The target is the PaaI family thioesterase from Zeimonas.

Target sequence: MHLGALWRDLGPGRSELVLDQQPHHSNSLEMAHGGVVMTLLDVAMARAGSTLAEPERGERSVLITIEMKTTFMAPATGKIRAEGRVLRRTSSMAFCEADLFDGHGHLSARASGTFRYLKQRRQ

Starting binder sequence: DEWKEFEIKIVEDDKGELVFEGGEDPDLTFRLALYFLAQAYSRKSGGGSSSKEARAAVKRNKKSYSDAVNSDSSASVEDLIKEVVELIKKLLQ

Folding the sequences together gives this model.
Amino acid sequence: MHLGALWRDLGPGRSELVLDQQPHHSNSLEMAHGGVVMTLLDVAMARAGSTLAEPERGERSVLITIEMKTTFMAPATGKIRAEGRVLRRTSSMAFCEADLFDGHGHLSARASGTFRYLKQRRQ
Amino acid sequence: DEWKEFEIKIVEDDKGELVFEGGEDPDLTFRLALYFLAQAYSRKSGGGSSSKEARAAVKRNKKSYSDAVNSDSSASVEDLIKEVVELIKKLLQ
């Protein structure tokens, strides 16, 4: 079982993720499973937040999800593209959104969430 | 080039156990492991109710991850990944 995805930063606080779904696993052009959609939106938001991590503050590039909400609007088929963005960063938190588009470019799902920046341990 | 690639595999180790192989970022590895968990629920159920169960399972495991990170139990992230792999194995039997 194998998962490959492409990602990139689109600038400060913005990310893009593309999942090349395996057609032979999607043996009926089936929709992306809701859990898959939720996971991709979480990754997109976390990556967007990571672009704003500040090592000079002792921050790691790892964020944890405090809370997220996903709205499922339409089936997602084909090559999925998720786009994450930071709406606002506080001293320790990032408030993010992400959109997921299907292989035809239609908006299939959207998420919002709150993430927390992790600090390096002092020694 | 601007594009970067994630690659994560589920493989058998020397003992025949399923493990995740790939990615050097444990956070990313765990988040993508939840993708495989959601797929396993889809195969097990064969229907629509599997989506609700998959989302619940993903939420539970993500909360366990957050709790482990908050309690400074960094060694337990790999244990959580192993637990997800075992759950996937049970679902695919």

The structures and binding outcomes described here were all estimated by computation from predicted interfaces, and none has been measured.

The first step combined S50N and Y65F, and the result is predicted to bind worse than the starting design, which stayed the parent. Both positions are in the binder's second helix. In the parent, S50 made only slight contact with target H33, and Y65 only slight contact with target V62. The model did not place either new side chain reliably, so the contacts do not explain the loss. Nor can it be assigned to one mutation.

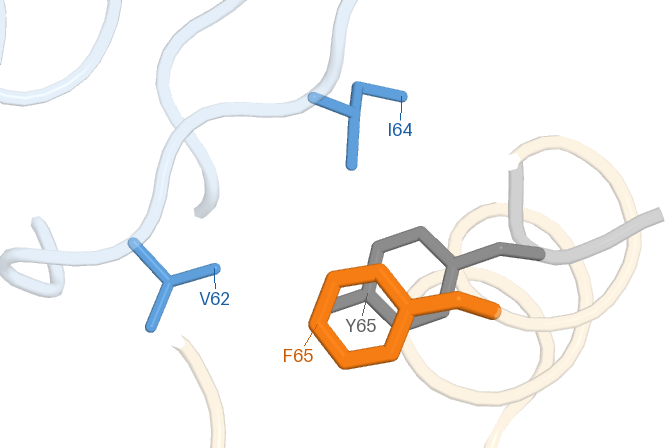
Y65F on the binder, with target residues V62 and I64; the old side chain is gray, the new one orange and the target's residues blue. These views use one predicted model apiece and draw its polar contacts as dashes; the text counts only contacts that most of the models share.

The next step joined Y35L, in the binder's first helix, to D72W, in a loop. Predicted binding was weaker, and the parent was kept. Y35 had packed against target L3, L19 and V36, while D72 had formed a salt bridge with target R121. Tryptophan carries no charge and cannot replace that salt bridge, and leucine is smaller than tyrosine, so either change may have cost something. The new contacts were not modelled dependably, which leaves the two effects unseparated.

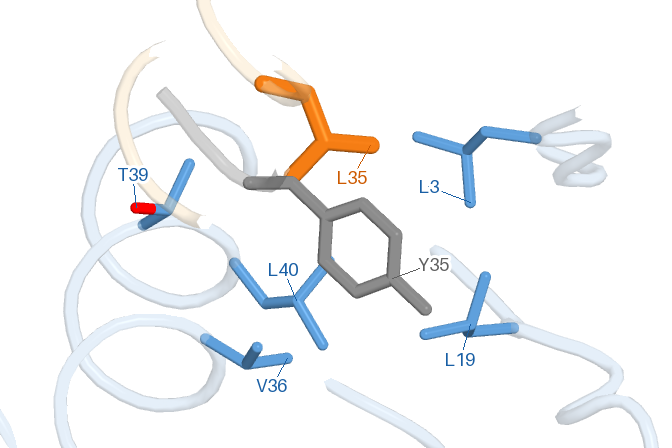
Y35L laid onto the earlier design's pose, with target residues L3, L19, V36, T39 and L40.

D25W and D72L were then made together, both in binder loops. The modelled interface deteriorated, and the parent did not change. Each aspartate had held a salt bridge to a target arginine, D25 with R47 and D72 with R121. Both replacements are uncharged, so losing two attractions between opposite charges is a likely reason. Again, the model gave no trustworthy position for the new side chains.

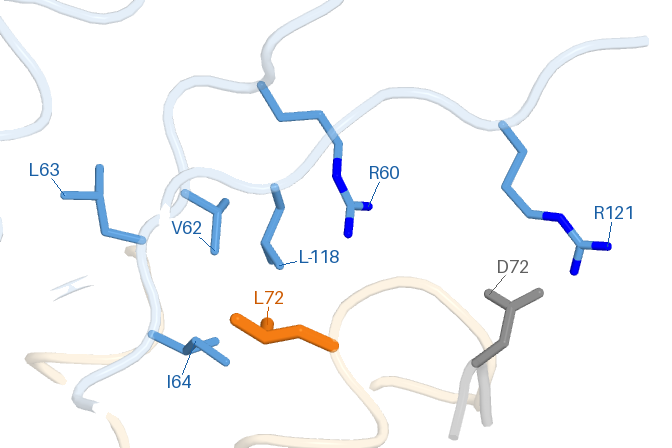
D72L laid onto the earlier design's pose, with target residues R60, V62, L63, I64, L118 and R121.

The following step changed two positions in the second helix, R55M and K62Q. The pair is predicted to bind much more tightly, and it became the new parent. R55 had packed on target G34 and F72; M55 kept both and added target M38. K62 had packed on target T65 and formed a salt bridge with target D42; Q62 kept only the packing. Methionine's uncharged, nonpolar side chain probably suits M38 and F72 better than arginine does. Elsewhere, binder D27 gained a salt bridge with target R60, while D25 lost its salt bridge with R47 and Q39 its packing on V36. The large gain belongs to the pair, since neither mutation was tried alone.

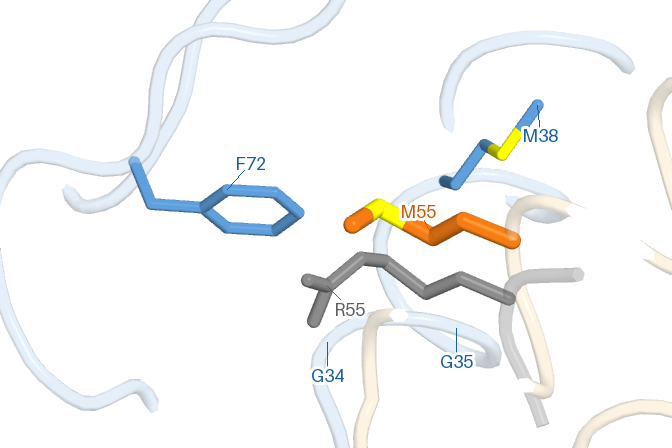
R55M on the binder, with target residues G34, G35, M38 and F72.

R43K was made alone, near the end of the first helix. It is predicted to be neutral, and the parent was retained. R43 had lightly touched target M1 and N27, and K43 lightly touched S26 and N27 instead. Lysine keeps arginine's positive charge and the contact was slight in both cases, which probably explains the small effect. D27 also gained a salt bridge with target R121, with no visible benefit to the prediction.

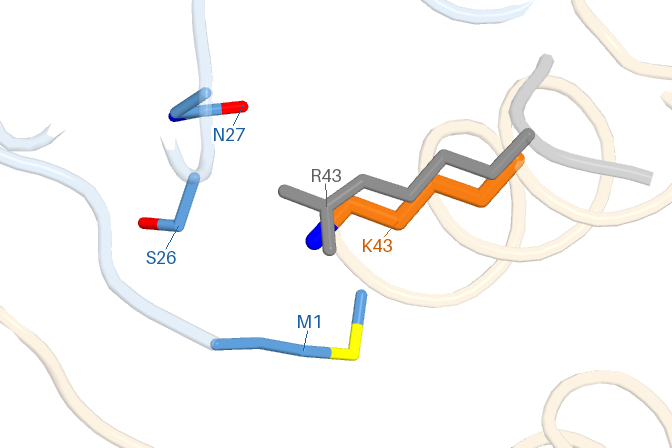
R43K on the binder, with target residues M1, S26 and N27.

I8V, in a loop of the binder, was paired with Q62M in the second helix. This is predicted to be strongly deleterious, so the parent stood. Position 8 kept its backbone-to-backbone hydrogen bond with target L3. Position 62 changed more: Q62 had packed on target T65, whereas M62 packed on target D42. A nonpolar side chain against an acid is a poor match, and that may be part of the cost. The first helix lost packing as well, R31 from target A46 and Y35 from target L40, and V58 in the second helix no longer packed on T39. L32 gained packing on L3.

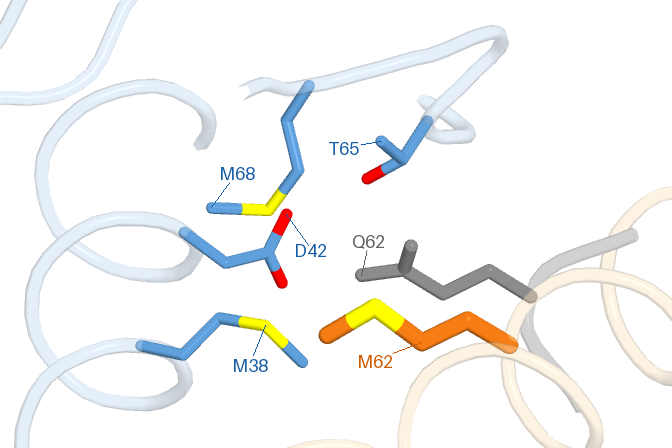
Q62M on the binder, with target residues M38, D42, T65 and M68.

F6Q, in a loop, came with R43L in the first helix. Predicted binding was weaker, and the parent was kept. Residue 6 held its backbone hydrogen bond with target A5 and its packing on target W7 after the change. L43 no longer had a steady contact with the target. Polar glutamine is probably a poorer partner for W7 than phenylalanine, though the loss could also come from R43L.

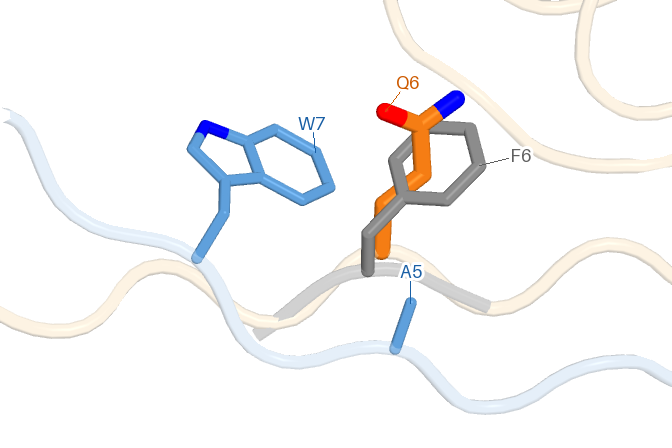
F6Q on the binder, with target residues A5 and W7.

E7Q, in the same loop, was tested with A38S in the first helix. The combination is predicted to bind more weakly, and the parent remained in place. E7 had packed on target H2 and hydrogen-bonded to it; Q7 only brushed target L3 and G4. S38 packed on target G35 and V36, just as A38 had. Losing glutamate's negative charge near a histidine is a plausible cause. New contacts elsewhere, a hydrogen bond from the backbone of D1 to target R8 and packing of L32 on L3, did not make up for it, and Q62 lost its packing on T65.

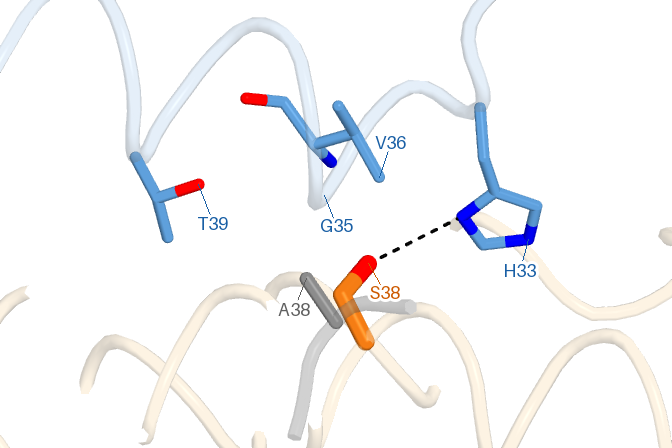
A38S on the binder, with target residues H33, G35, V36 and T39.

Position 7 was changed again, this time as E7T, together with Q39M in the first helix. The result is predicted to bind worse, leaving the parent as it was. T7, like Q7, lost both contacts with H2 and only grazed L3 and G4. Q39 had packed on target M1, and M39 packed on target V36 instead. The missing negative charge at position 7 is again a reasonable suspect, but Q39M cannot be excluded.

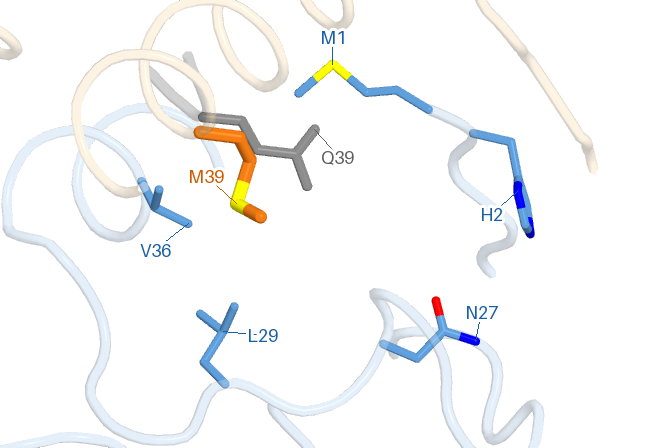
Q39M on the binder, with target residues M1, H2, N27, L29 and V36.

K9E, a single mutation in the binder's first strand, reversed a charge. It is predicted to be beneficial and became the new parent. Both K9 and E9 packed on target H2, so the contact itself stayed while its charge changed. An acid may suit a histidine better than a lysine does. Elsewhere, D1 gained a backbone hydrogen bond to R8 and F6 began packing on target V43 and R47, while V69 lost its packing on L118.

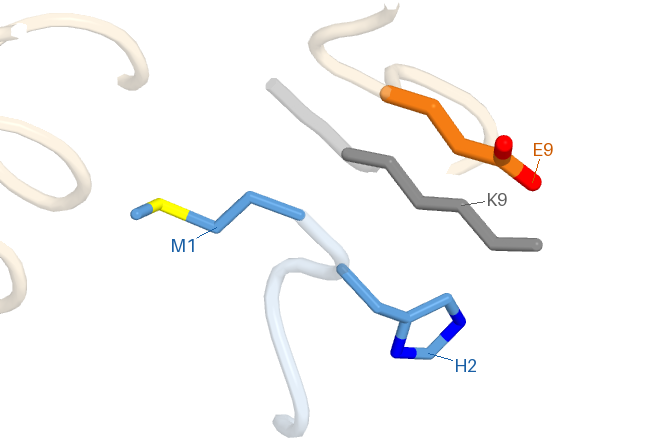
K9E on the binder, with target residues M1 and H2.

Q39F and S42F placed two phenylalanines in the first helix. Predicted binding was much weaker, and the parent was kept. Q39 had lightly touched target M1, H2, L3 and V36; F39 packed on M1, E30 and M31. Position 42 packed on target H33 before and after. F6 lost its packing on L3, V43 and R47, and took up contacts with A5. Two much bulkier side chains may have disturbed the fit along this helix, though the contacts do not show which mattered more.

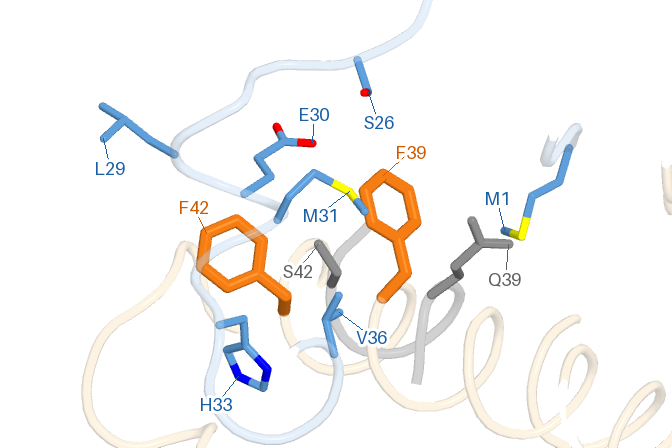
Q39F and S42F on the binder, with target residues M1, S26, L29, E30, M31, H33 and V36.

K4H, in a loop, was joined to I10L in the first strand. The modelled interface improved, and the double mutant became the parent. Both positions kept their contacts: residue 4 its backbone hydrogen bond with target W7 and its packing there, residue 10 the same pair of contacts with target M1. The visible gain was at S51, whose backbone and side chain each formed a hydrogen bond to H33, while F6 lost its packing on R47. Those new bonds may account for the improvement, but which mutation brought them about is unknown.

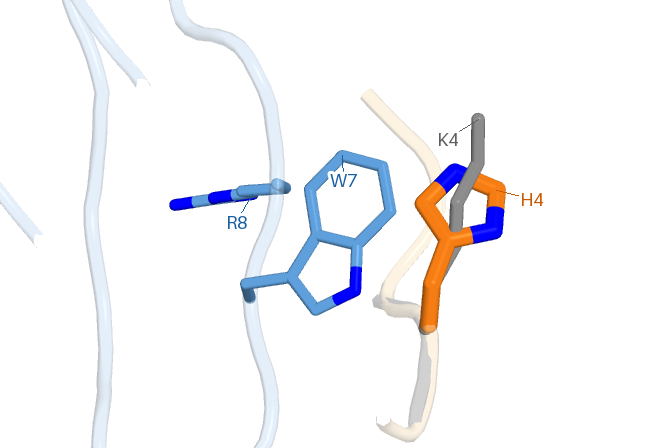
K4H on the binder, with target residues W7 and R8.

F6Y was combined with D27Q, at the start of the first helix. The pair is predicted to bind worse, so the parent stayed. Y6 packed on target L3, W7 and V43 exactly as F6 had. D27 had formed a salt bridge with target R60, and Q27 could offer only an uncharged hydrogen bond, which is probably weaker. Q27 kept its packing on L118 and added V62, while S51 lost its side-chain hydrogen bond to H33. The share owed to F6Y is unresolved.

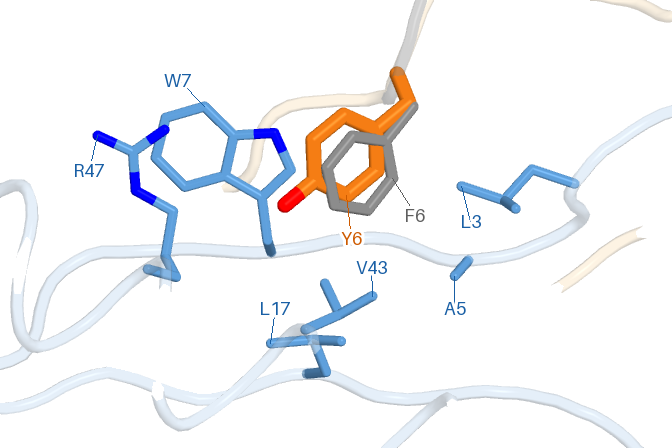
F6Y on the binder, with target residues L3, A5, W7, L17, V43 and R47.

S51V was made alone in the second helix. It is predicted to be strongly deleterious, and the parent was kept. S51 had made a backbone hydrogen bond to H33, a side-chain hydrogen bond to H33 and another to the backbone of target G34. V51 packed on both residues but made none of these bonds. Valine has no polar group in its side chain, which fits the size of the loss. Y35 also lost a hydrogen bond to the backbone of L3.

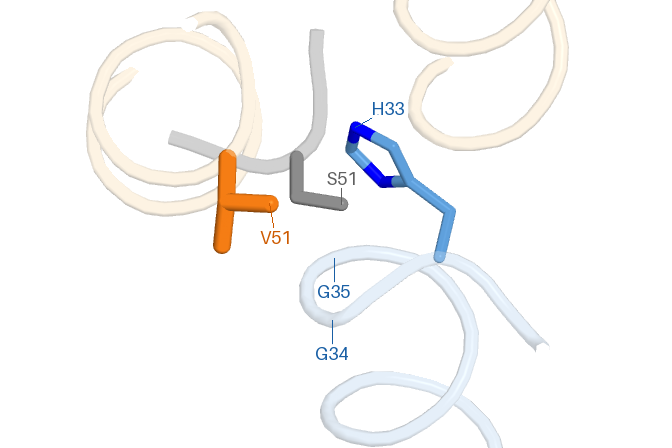
S51V on the binder, with target residues H33, G34 and G35.

F36H, in the first helix, was paired with S66L in the second. Together they are predicted to make essentially no difference, and the parent was not replaced. F36 had packed on target M1, H2 and L3, and H36 kept M1 and L3. S66 had only skimmed target I64, T65 and I66, while L66 packed on both isoleucines. That nonpolar gain may have offset losses elsewhere, including S51's side-chain bond to H33 and Q62's packing on T65.

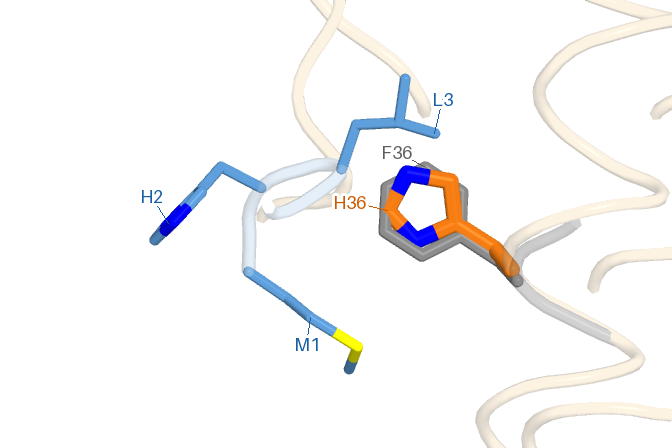
F36H on the binder, with target residues M1, H2 and L3.

H4Y returned to the loop position beside W7, as a single mutation. It is predicted to bind worse than the parent, which was retained. Y4 kept both the backbone hydrogen bond and the packing on W7, so its own contacts do not explain the drop. The differences lay elsewhere: F6 lost V43, L32 lost L3, and Y35 lost its hydrogen bond to the backbone of L3.

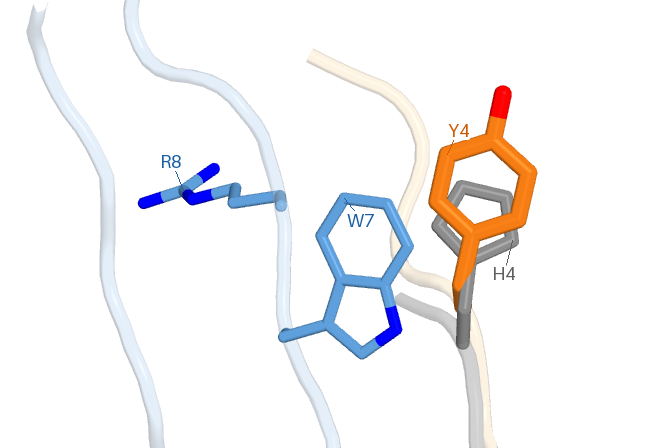
H4Y on the binder, with target residues W7 and R8.

The best design overall is therefore the parent set by K4H and I10L, which also carries R55M, K62Q and K9E. It is predicted to bind far better than the starting design.

Final binder sequence: DEWHEFEIELVEDDKGELVFEGGEDPDLTFRLALYFLAQAYSRKSGGGSSSKEAMAAVKRNQKSYSDAVNSDSSASVEDLIKEVVELIKKLLQ

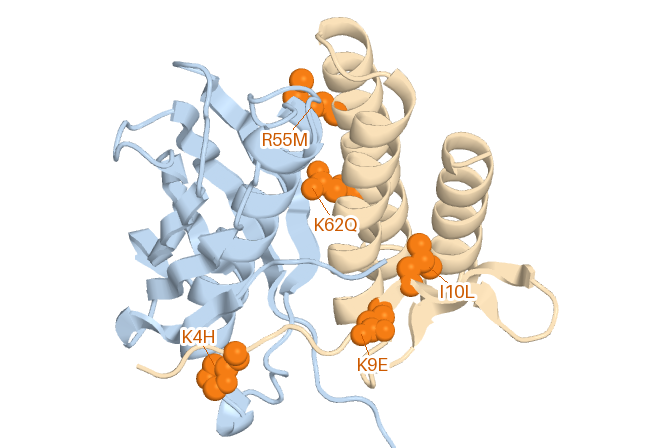
The whole final complex, with the target pale blue, the binder pale orange and the side chains that differ from the start as orange spheres.

The predictions favor a binder that meets this target's different patches with different chemistry. The clearest single-mutation lesson is at position 51, where a small side chain able to hydrogen-bond is favored beside H33 and G34, and nonpolar valine is strongly disfavored. At position 9, an acid is favored over lysine next to H2. At position 4, histidine is favored over tyrosine against W7; its advantage over lysine was seen only alongside I10L.

Other lessons are less certain because mutations came together. Methionine at 55, facing G34, M38 and F72, and glutamine at 62, beside T65, arrived as a strongly favorable pair. Methionine at 62 appeared in a much poorer design. Phenylalanine at 6 and tyrosine at 35 look worth keeping for the nonpolar surface around L3, W7 and V43, and glutamate at 7 also looks worth keeping. Acids at 25 and 27 can pair with R60, and every step that removed an acid at 25, 27 or 72 was predicted to be worse. R31 reaches D42, L63 and T65 but was never varied, so its importance is only inferred.

Positions 43, 36 and 66 seem more forgiving: R43K alone, and F36H with S66L, changed little. What to avoid, on these predictions, is bulky aromatic side chains at 39 and 42, loss of the polar group at 51, and giving up acids that face the target's arginines.